# Antibody Fv variants against a YlxR domain-containing protein

The target is a YlxR domain-containing protein from Actinomycetota: MNPVRTCIGCRSRSQKNVLLRIVSVDSQVVVDVNAVLPGRGAWIHPTRACFDSAVKRRAFGRAFRVSSSLDTQPLENRLNG

The starting Fv, numbered sequentially along each chain: VH: QVQLVQSGAEVKKPGSSVKVSCKASGYTTSEVYFHWVRQAPGQGLEWMGEIFLEDGQTDYNQRFKGRVTITADESTSTAYMELSSLRSEDTAVYYCARVVYDDDTYEDIWGQGTLVTVSS VL: DIVMTQTPLSLSVTPGQPASISCRSSQSLKQSSRFTFLHWYLQKPGQSPQLLIYEASNRASGVPDRFSGSGSGTDFTLKISRVEAEDVGVYYCMQSYQSPFTFGQGTKLEIK

Backbone model:
């Protein structure tokens, strides 16, 4: 059974295998490829649409419970297309 | 179309508290921020904090040092801001603003403001 | 805190003439490669603030095309190509890049 998670971009529930796990490390949003990094994680589709939506709605800061700005470039580099 | 209606003007003594309400009417969604911004007489705008209606998550301007509490009632689309330990410097118009972000729209709608006067 | 500095702090403009307001942030407001969290508001006399420009250059719904915004990083400009009497009020830049969100000091625009 594949676990289901909510994408913080589009807010849709999807199987975990189509989502990226992301965490905040040193004020950066990084992809946790093996789902092993400590800390509050979030899940997102690796698409331009979901990334842009998460940025516009300030979803990364809410998901990680941080008020500081986050560098999203590491995640943006991992988007499909 | 959304409108924000704030509670009426208040006159308060130093050391007391005030709680201002901000009710959204019309189209409602829970994926919104409510912000509180104040403006002292003849001065500029000062951001006090925000709440995300859907999950109740707040963020505060630290210069208020825990004197501000922002809450919301999702069922009535109403945000509240409580400022405690009032001082004369807290005399201001207090605005709420509702911000919606989505793919098709960007809306930033302000209430009419609530004058809070702090005097002995 | 990000400090937002506006210049000038007041303008007196003959109707039909252009106006330009500068806003400088103490650090970059650019997120990644695509987003700039700088916004412009107008507060007309006796009214609540209203959004004019979001994300440096996008006009809000219902805002006349004589208003335009430009800039990136730390230097931003609001331009009014032809000032009209209804444009009087105080203009604020505001950053939503990081908490606490901060406003510039305001620029009062008057008709002479």
């Amino acid at each position: 059974m594949n676990p289901v998670r909510t994408c913080i971009g589009c807010r849709s529930r999807s199987q975990k295998n189509v989502l990226l796990r992301i965490v905040s490390v040193d004020s950066q949003v990084v992809v946790d490829v093996n789902a092993v990094l400590p800390g509050r994680g979030a899940w997102i589709h690796p698409t331009r649409a979901c990334f842009d939506s998460a940025v516009k709605r300030r979803a990364f800061g809410r998901a990680f419970r941080v008020s500081s700005s986050l560098d999203t470039q590491p995640l943006e580099n991992r988007l499909n297309g | 179309q959304v409108q924000l209606v704030q509670s009426g003007a208040e006159v308060k003594k130093p050391g007391s508290s005030v709680k201002v309400s901000c009710k959204a009417s019309g189209y409602t969604t829970s994926e919104v921020y409510f912000h509180w911004v104040r403006q002292a007489p003849g001065q500029g705008l000062e951001w006090m904090g925000e709440i995300f209606l859907e999950d109740g998550q707040t963020d505060y301007n630290q210069r208020f040092k825990g004197r501000v509490t922002i809450t919301a009632d999702e069922s009535t689309s109403t945000a509240y801001m409580e400022l405690s330990s009032l001082r004369s410097e807290d005399t201001a118009v207090y605005y709420c603003a509702r911000v919606v972000y989505d793919d098709d729209t960007y809306e930033d709608i302000w209430g009419q403001g609530t004058l809070v006067t702090v005097s002995s | 805190d990000i400090v937002m500095t506006q210049t000038p702090l007041s303008l007196s403009v003959t109707p039909g003439q252009p106006a330009s307001i500068s806003c400088r942030s103490s650090q970059s407001l650019k997120q990644s490669s695509r987003f700039t969290f700088l916004h412009w508001y107008l507060q007309k006399p006796g009214q609540s603030p209203q959004l004019l420009i979001y994300e440096a250059s996008n006009r809000a719904s219902g805002v006349p095309d004589r208003f335009s915004g430009s800039g990136s990083g730390t230097d931003f400009t609001l331009k009014i190509s032809r000032v009209e009497a209804e444009d009087v009020g105080v203009y604020y830049c505001m950053q939503s890049y990081q908490s606490p969100f901060t406003f510039g000091q305001g620029t009062k625009l008057e008709i002479k």

All structures and binding outcomes here are predicted from modeled complexes, not measured.

## The light-chain flank and heavy-chain loops

What does light-chain A56V do in CDR-L2? Predicted binding is improved, and the edit enters the baseline. Neither side chain holds a contact with the target. New contacts appear elsewhere, including heavy-chain Y101 against target R58, so any effect is presumably indirect.

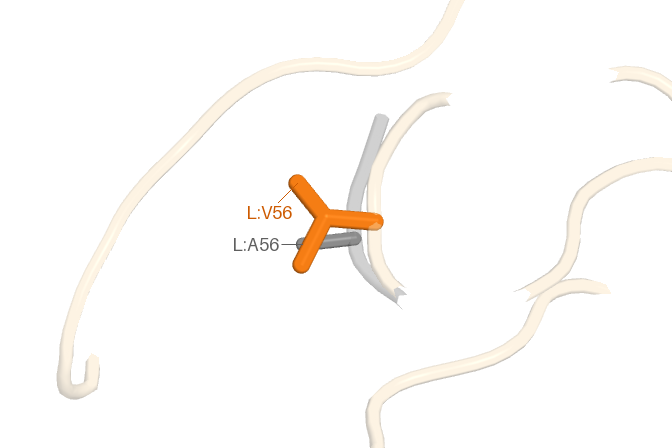
Light-chain A56V has no target residue close enough to draw; close-ups show old side chains in gray, new ones in orange and target residues in blue. Each close-up shows one of several predicted models, with close polar atoms joined by dashes; the text goes by what most predictions agree on, which may be fewer bonds.

How does heavy-chain E31D fare with light-chain S99E? Predicted affinity decreases sharply, so the baseline stands. The shorter aspartate keeps a salt bridge to target R57 but loses target R11, while the new glutamate pairs with target R58. Either edit could be responsible.

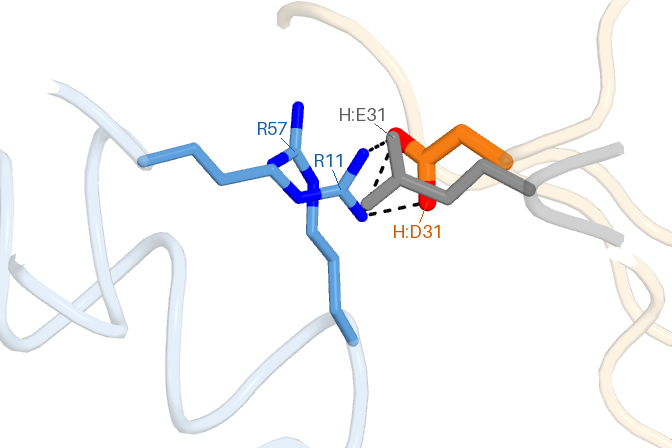
Heavy-chain E31D is shown with target R11 and R57.

What follows from heavy-chain D102S with light-chain Y97K? The pair scores above the baseline and is carried forward. Serine preserves the backbone hydrogen bond to target K56, which needs no acidic side chain. Lysine only grazes target S69, where tyrosine rested. These contacts do not explain the gain.

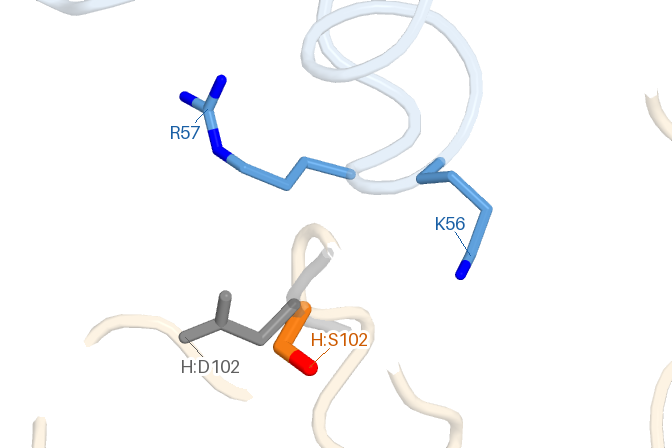
Heavy-chain D102S is shown with target K56 and R57.

What if heavy-chain Y101D accompanies light-chain E55D? Predicted binding is reduced, and neither is kept. Heavy-chain position 101 trades tyrosine's contacts with target R57 and R58 for a salt bridge to target K56, while the shortened light-chain acid loses its own bridge to that lysine. The ion pair may simply change hands at the cost of aromatic packing.

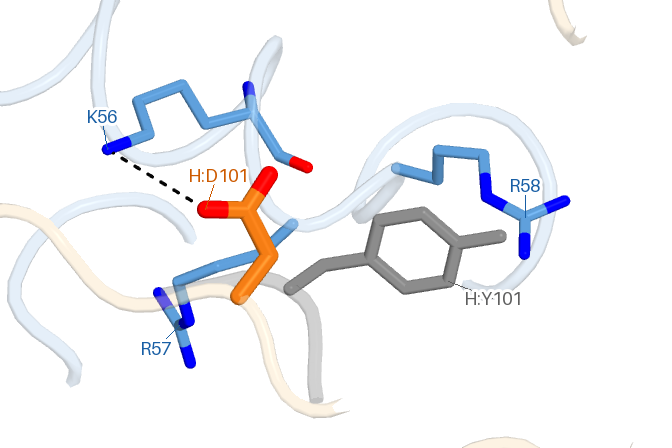
Heavy-chain Y101D appears beside target K56, R57 and R58.

How does heavy-chain E31D do alongside light-chain R34D? This variant is expected to be a weaker binder and is set aside. The heavy-chain aspartate bridges to target R11 and R57 but loses R62. In CDR-L1, the charge reversal creates a salt bridge to target R48 but replaces the one to target D52 with a potentially repulsive pairing of acids.

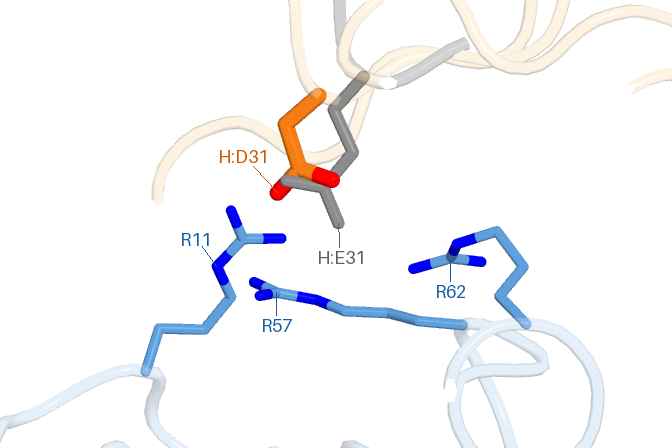
Heavy-chain E31D appears beside target R11, R57 and R62.

And heavy-chain E31W alone? Predicted binding is essentially unchanged, and the baseline stays. Salt bridges to target R11, R57 and R62 give way to packing against those arginines and target A59. Aromatic rings stack well with arginine, which may compensate for the missing charge in CDR-H1.

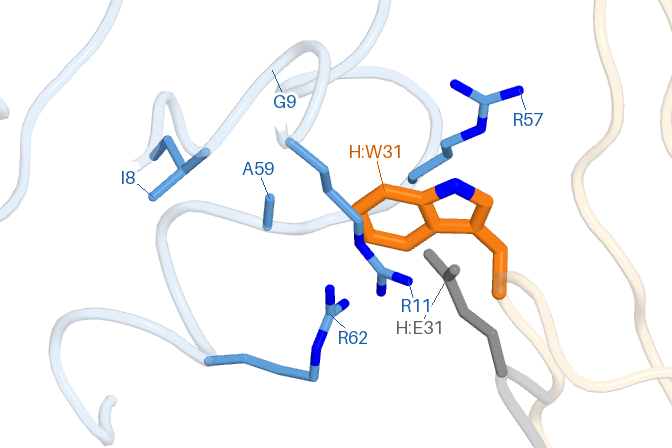
Heavy-chain E31W is drawn among target residues including R11, R57, A59 and R62.

What does heavy-chain F52Y do in CDR-H2? It scores about level with the baseline and is not adopted. Both rings lie against target R62, and the added hydroxyl finds no target partner.

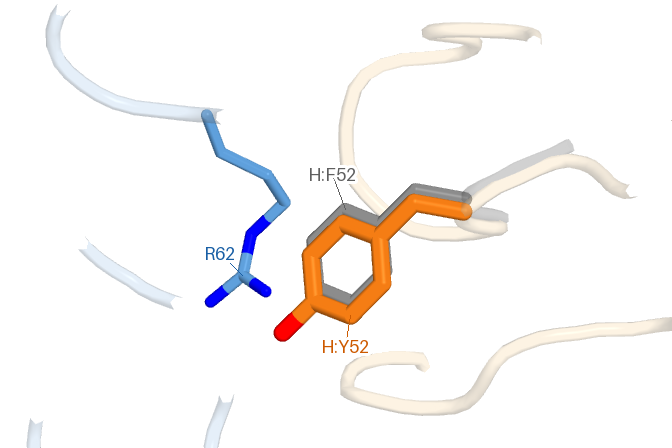
Heavy-chain F52Y is shown with target R62.

## Around the light-chain loops

What comes of heavy-chain H35W with light-chain S99T? Predicted affinity holds steady, and neither is retained. Tryptophan loses histidine's faint contact with target R58. Threonine hydrogen-bonds to the backbone of target S67, which serine only brushed. The effects may be small or may cancel.

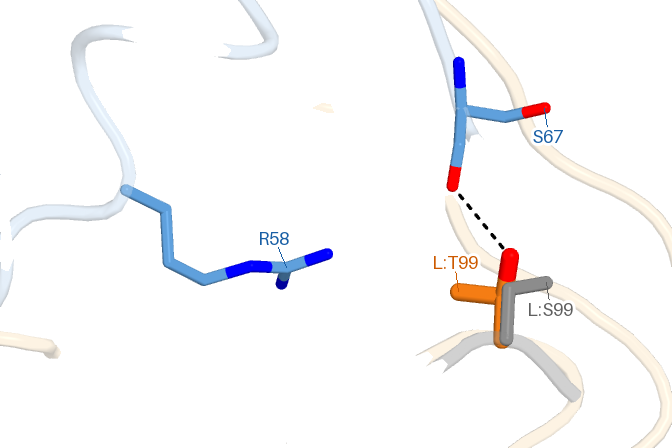
Light-chain S99T is shown with target R58 and S67.

How do light-chain F35L and E55Q fare together? By the model, the variant is less likely to bind, so it is dropped. Leucine meets target D52, V55 and K56 just as phenylalanine does, but neutral glutamine cannot keep the salt bridge to target K56. That loss, shared with the light-chain E55D trial, is a plausible cause, though removing the ring may also matter.

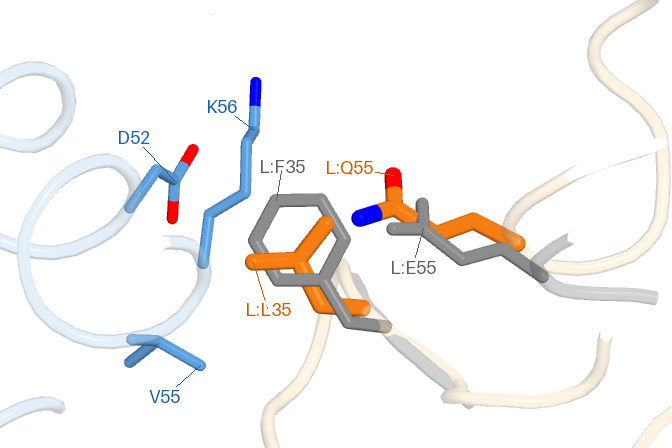
Light-chain F35L and E55Q appear beside target D52, V55 and K56.

What about light-chain R34Q alone? Predicted binding is about the same, leaving the baseline in place. Glutamine still touches target D52, giving up both the salt bridge there and the like-charge encounter with target R48. Arginine's attraction and repulsion may roughly balance.

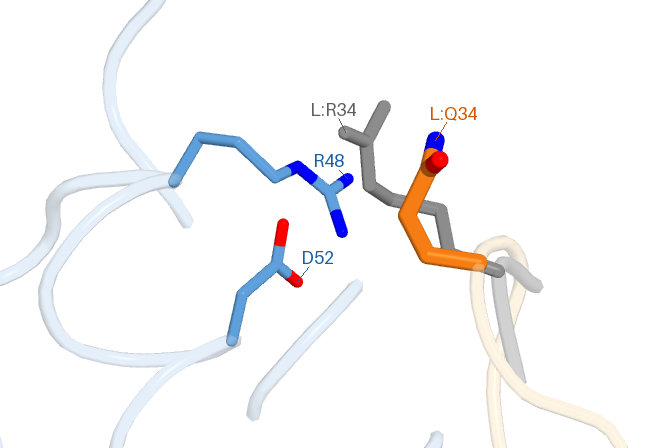
Light-chain R34Q is drawn with target R48 and D52.

What happens with light-chain S33N? It scores alongside the baseline and is not kept. Asparagine reproduces serine's hydrogen bonding to target E76, and its extra packing there brings no evident benefit.

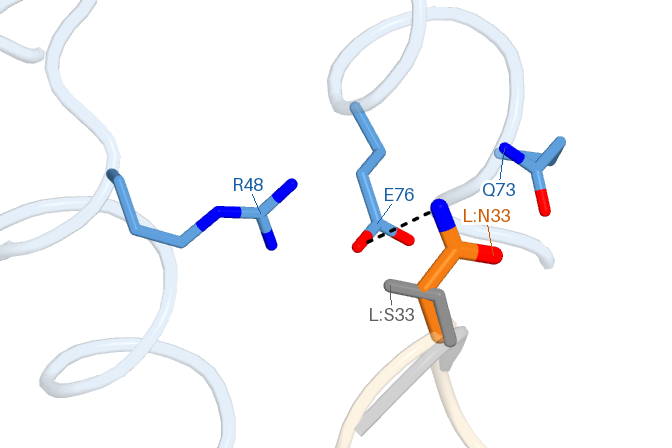
Light-chain S33N is drawn with target R48, Q73 and E76.

And light-chain S32E, next door? Predicted affinity decreases greatly, and serine stays. Glutamate keeps the contact with target F51, reaches target V55 and hydrogen-bonds to target T72, while heavy-chain Y101 loses target R58. Crowding a charge against hydrophobic side chains probably costs more than the added contacts return.

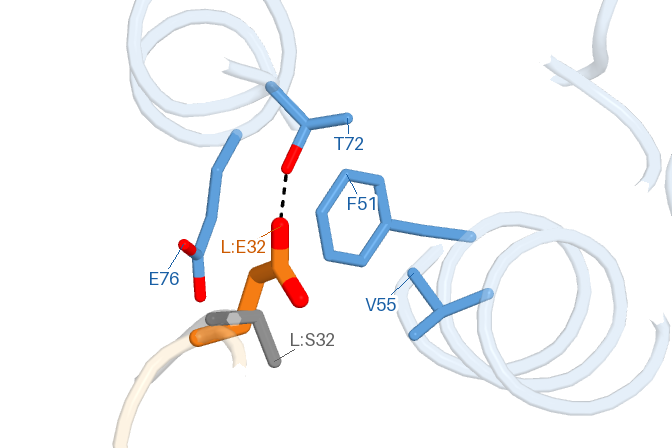
Light-chain S32E is shown with target F51, V55, T72 and E76.

What results from heavy-chain F52Q with light-chain Q31Y? The model finds this variant about as likely to bind, and the baseline holds. Glutamine takes over the ring's contact with target R62. Tyrosine keeps the hydrogen bond to the backbone of target L70, and exchanges a bond to target T72 for packing against it and target V55. Both look like even trades.

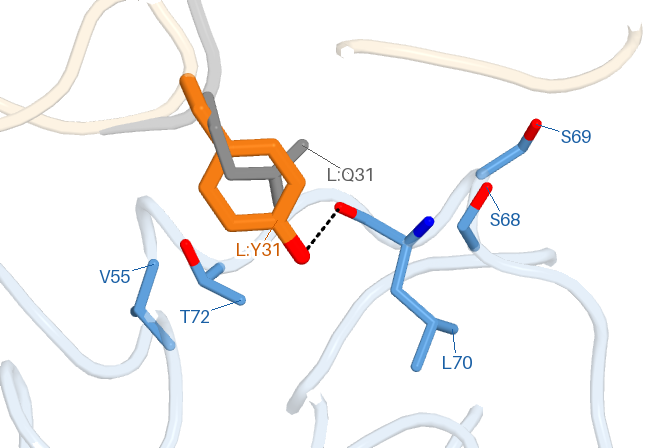
Light-chain Q31Y appears with target V55, S68, S69, L70 and T72.

## The CDR3 loops and their neighbors

How do heavy-chain Y106T and D108A fare in CDR-H3? Predicted affinity increases, and both join the baseline. Threonine hydrogen-bonds to target K56, where tyrosine had no lasting contact. Nearby, the backbone of heavy-chain T105 also bonds to that lysine, and heavy-chain D103 pairs with target R57, although some other loop contacts lapse. Heavy-chain position 108 stays clear of the target. A better fit around the lysine may explain the gain, but the trial does not separate the edits.

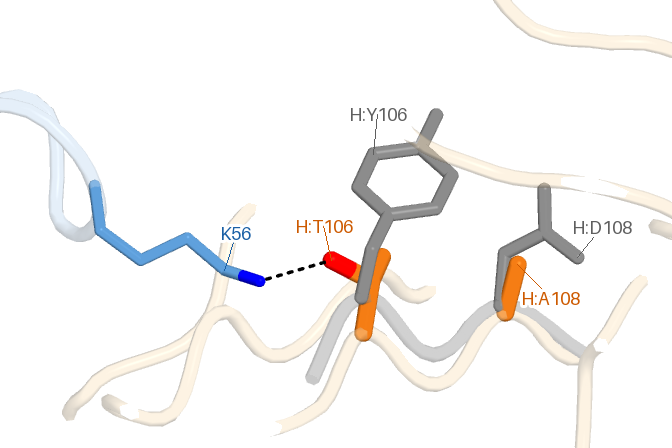
Heavy-chain Y106T and D108A are shown with target K56.

What if heavy-chain E50D comes with light-chain K97R? Predicted binding is effectively unchanged, and neither is adopted. The shorter acid still bridges to target R58. Arginine hydrogen-bonds to the backbone of target L70, replacing lysine's bond to target S69.

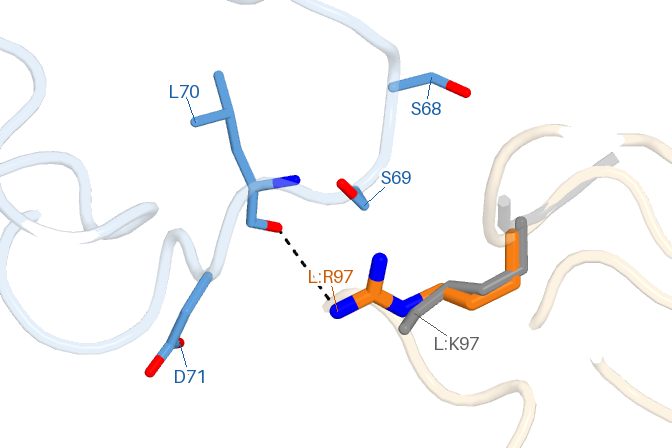
Light-chain K97R is drawn with target S68, S69, L70 and D71.

How about heavy-chain F52W with light-chain F101E? The pair scores level with the baseline, which remains. The larger ring still rests on target R62, and glutamate replaces packing against target R58 with a salt bridge. That arginine seems to accept either kind of partner.

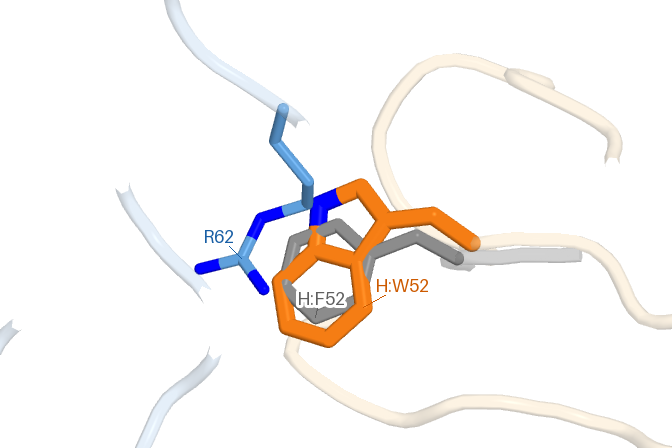
Heavy-chain F52W is shown with target R62.

What does heavy-chain E54D do together with light-chain S32Y? The variant is expected to be a much weaker binder and is not kept. Aspartate loses the salt bridge to target R11. Tyrosine leaves target F51 and only skims target T72 and E76, while neighboring light-chain Q31 loses its hydrogen bonding to target T72. Too little reach in the heavy chain and too much bulk in the light chain could both contribute.

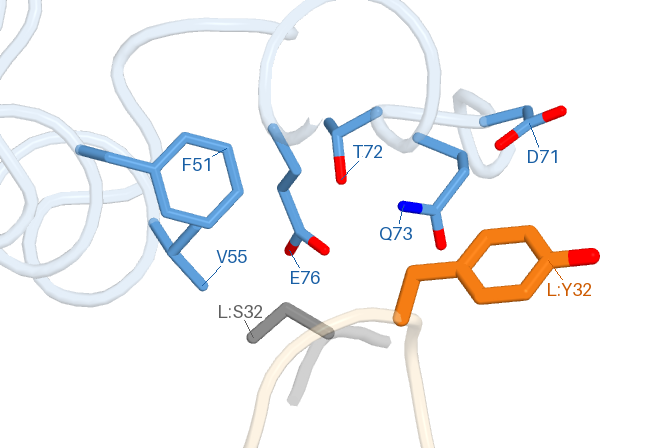
Light-chain S32Y appears among target residues including F51, V55, T72 and E76.

## The whole interface

The best design combines heavy-chain D102S, Y106T and D108A with light-chain A56V and Y97K, and its predicted binding is greatly improved over the start.

Its sequence is: VH: QVQLVQSGAEVKKPGSSVKVSCKASGYTTSEVYFHWVRQAPGQGLEWMGEIFLEDGQTDYNQRFKGRVTITADESTSTAYMELSSLRSEDTAVYYCARVVYSDDTTEAIWGQGTLVTVSS VL: DIVMTQTPLSLSVTPGQPASISCRSSQSLKQSSRFTFLHWYLQKPGQSPQLLIYEVSNRASGVPDRFSGSGSGTDFTLKISRVEAEDVGVYYCMQSKQSPFTFGQGTKLEIK

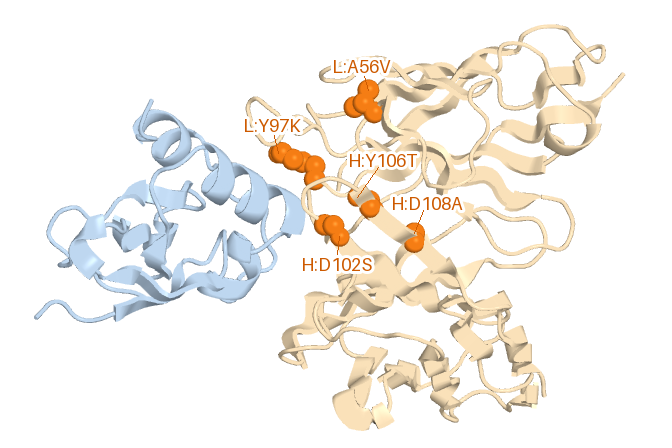
The final complex shows the target in pale blue, the binder in pale orange and side chains that differ from the start as orange spheres.

The predictions favor acids and aromatic rings facing the target's arginines. Heavy-chain E31 and E54 meet target R11, heavy-chain E31 and D103 meet target R57, and heavy-chain Y33, F52 and Q57 meet target R62. Target R58 is held by heavy-chain Y33, E50 and Y101 with light-chain F101. There is latitude here: heavy-chain position 31 accepts glutamate or tryptophan, position 50 either acid, and position 52 various rings or glutamine.

Around target K56, the favored arrangement combines light-chain E55 and F35 with a CDR-H3 whose small polar residues offer backbone and side-chain hydrogen bonds. In CDR-L1, the predictions favor a small light-chain S32 against target F51, flanked by hydrogen-bonding partners for target L70 and E76.

The clearest thing to avoid is glutamate at light-chain position 32, and probably bulk there generally. Paired edits also argue, less directly, against shortening heavy-chain E31 or E54, shortening or neutralizing light-chain E55, and placing acids at heavy-chain position 101 or light-chain positions 34 and 99. Even on this basic surface, a new salt bridge does not ensure better predicted binding.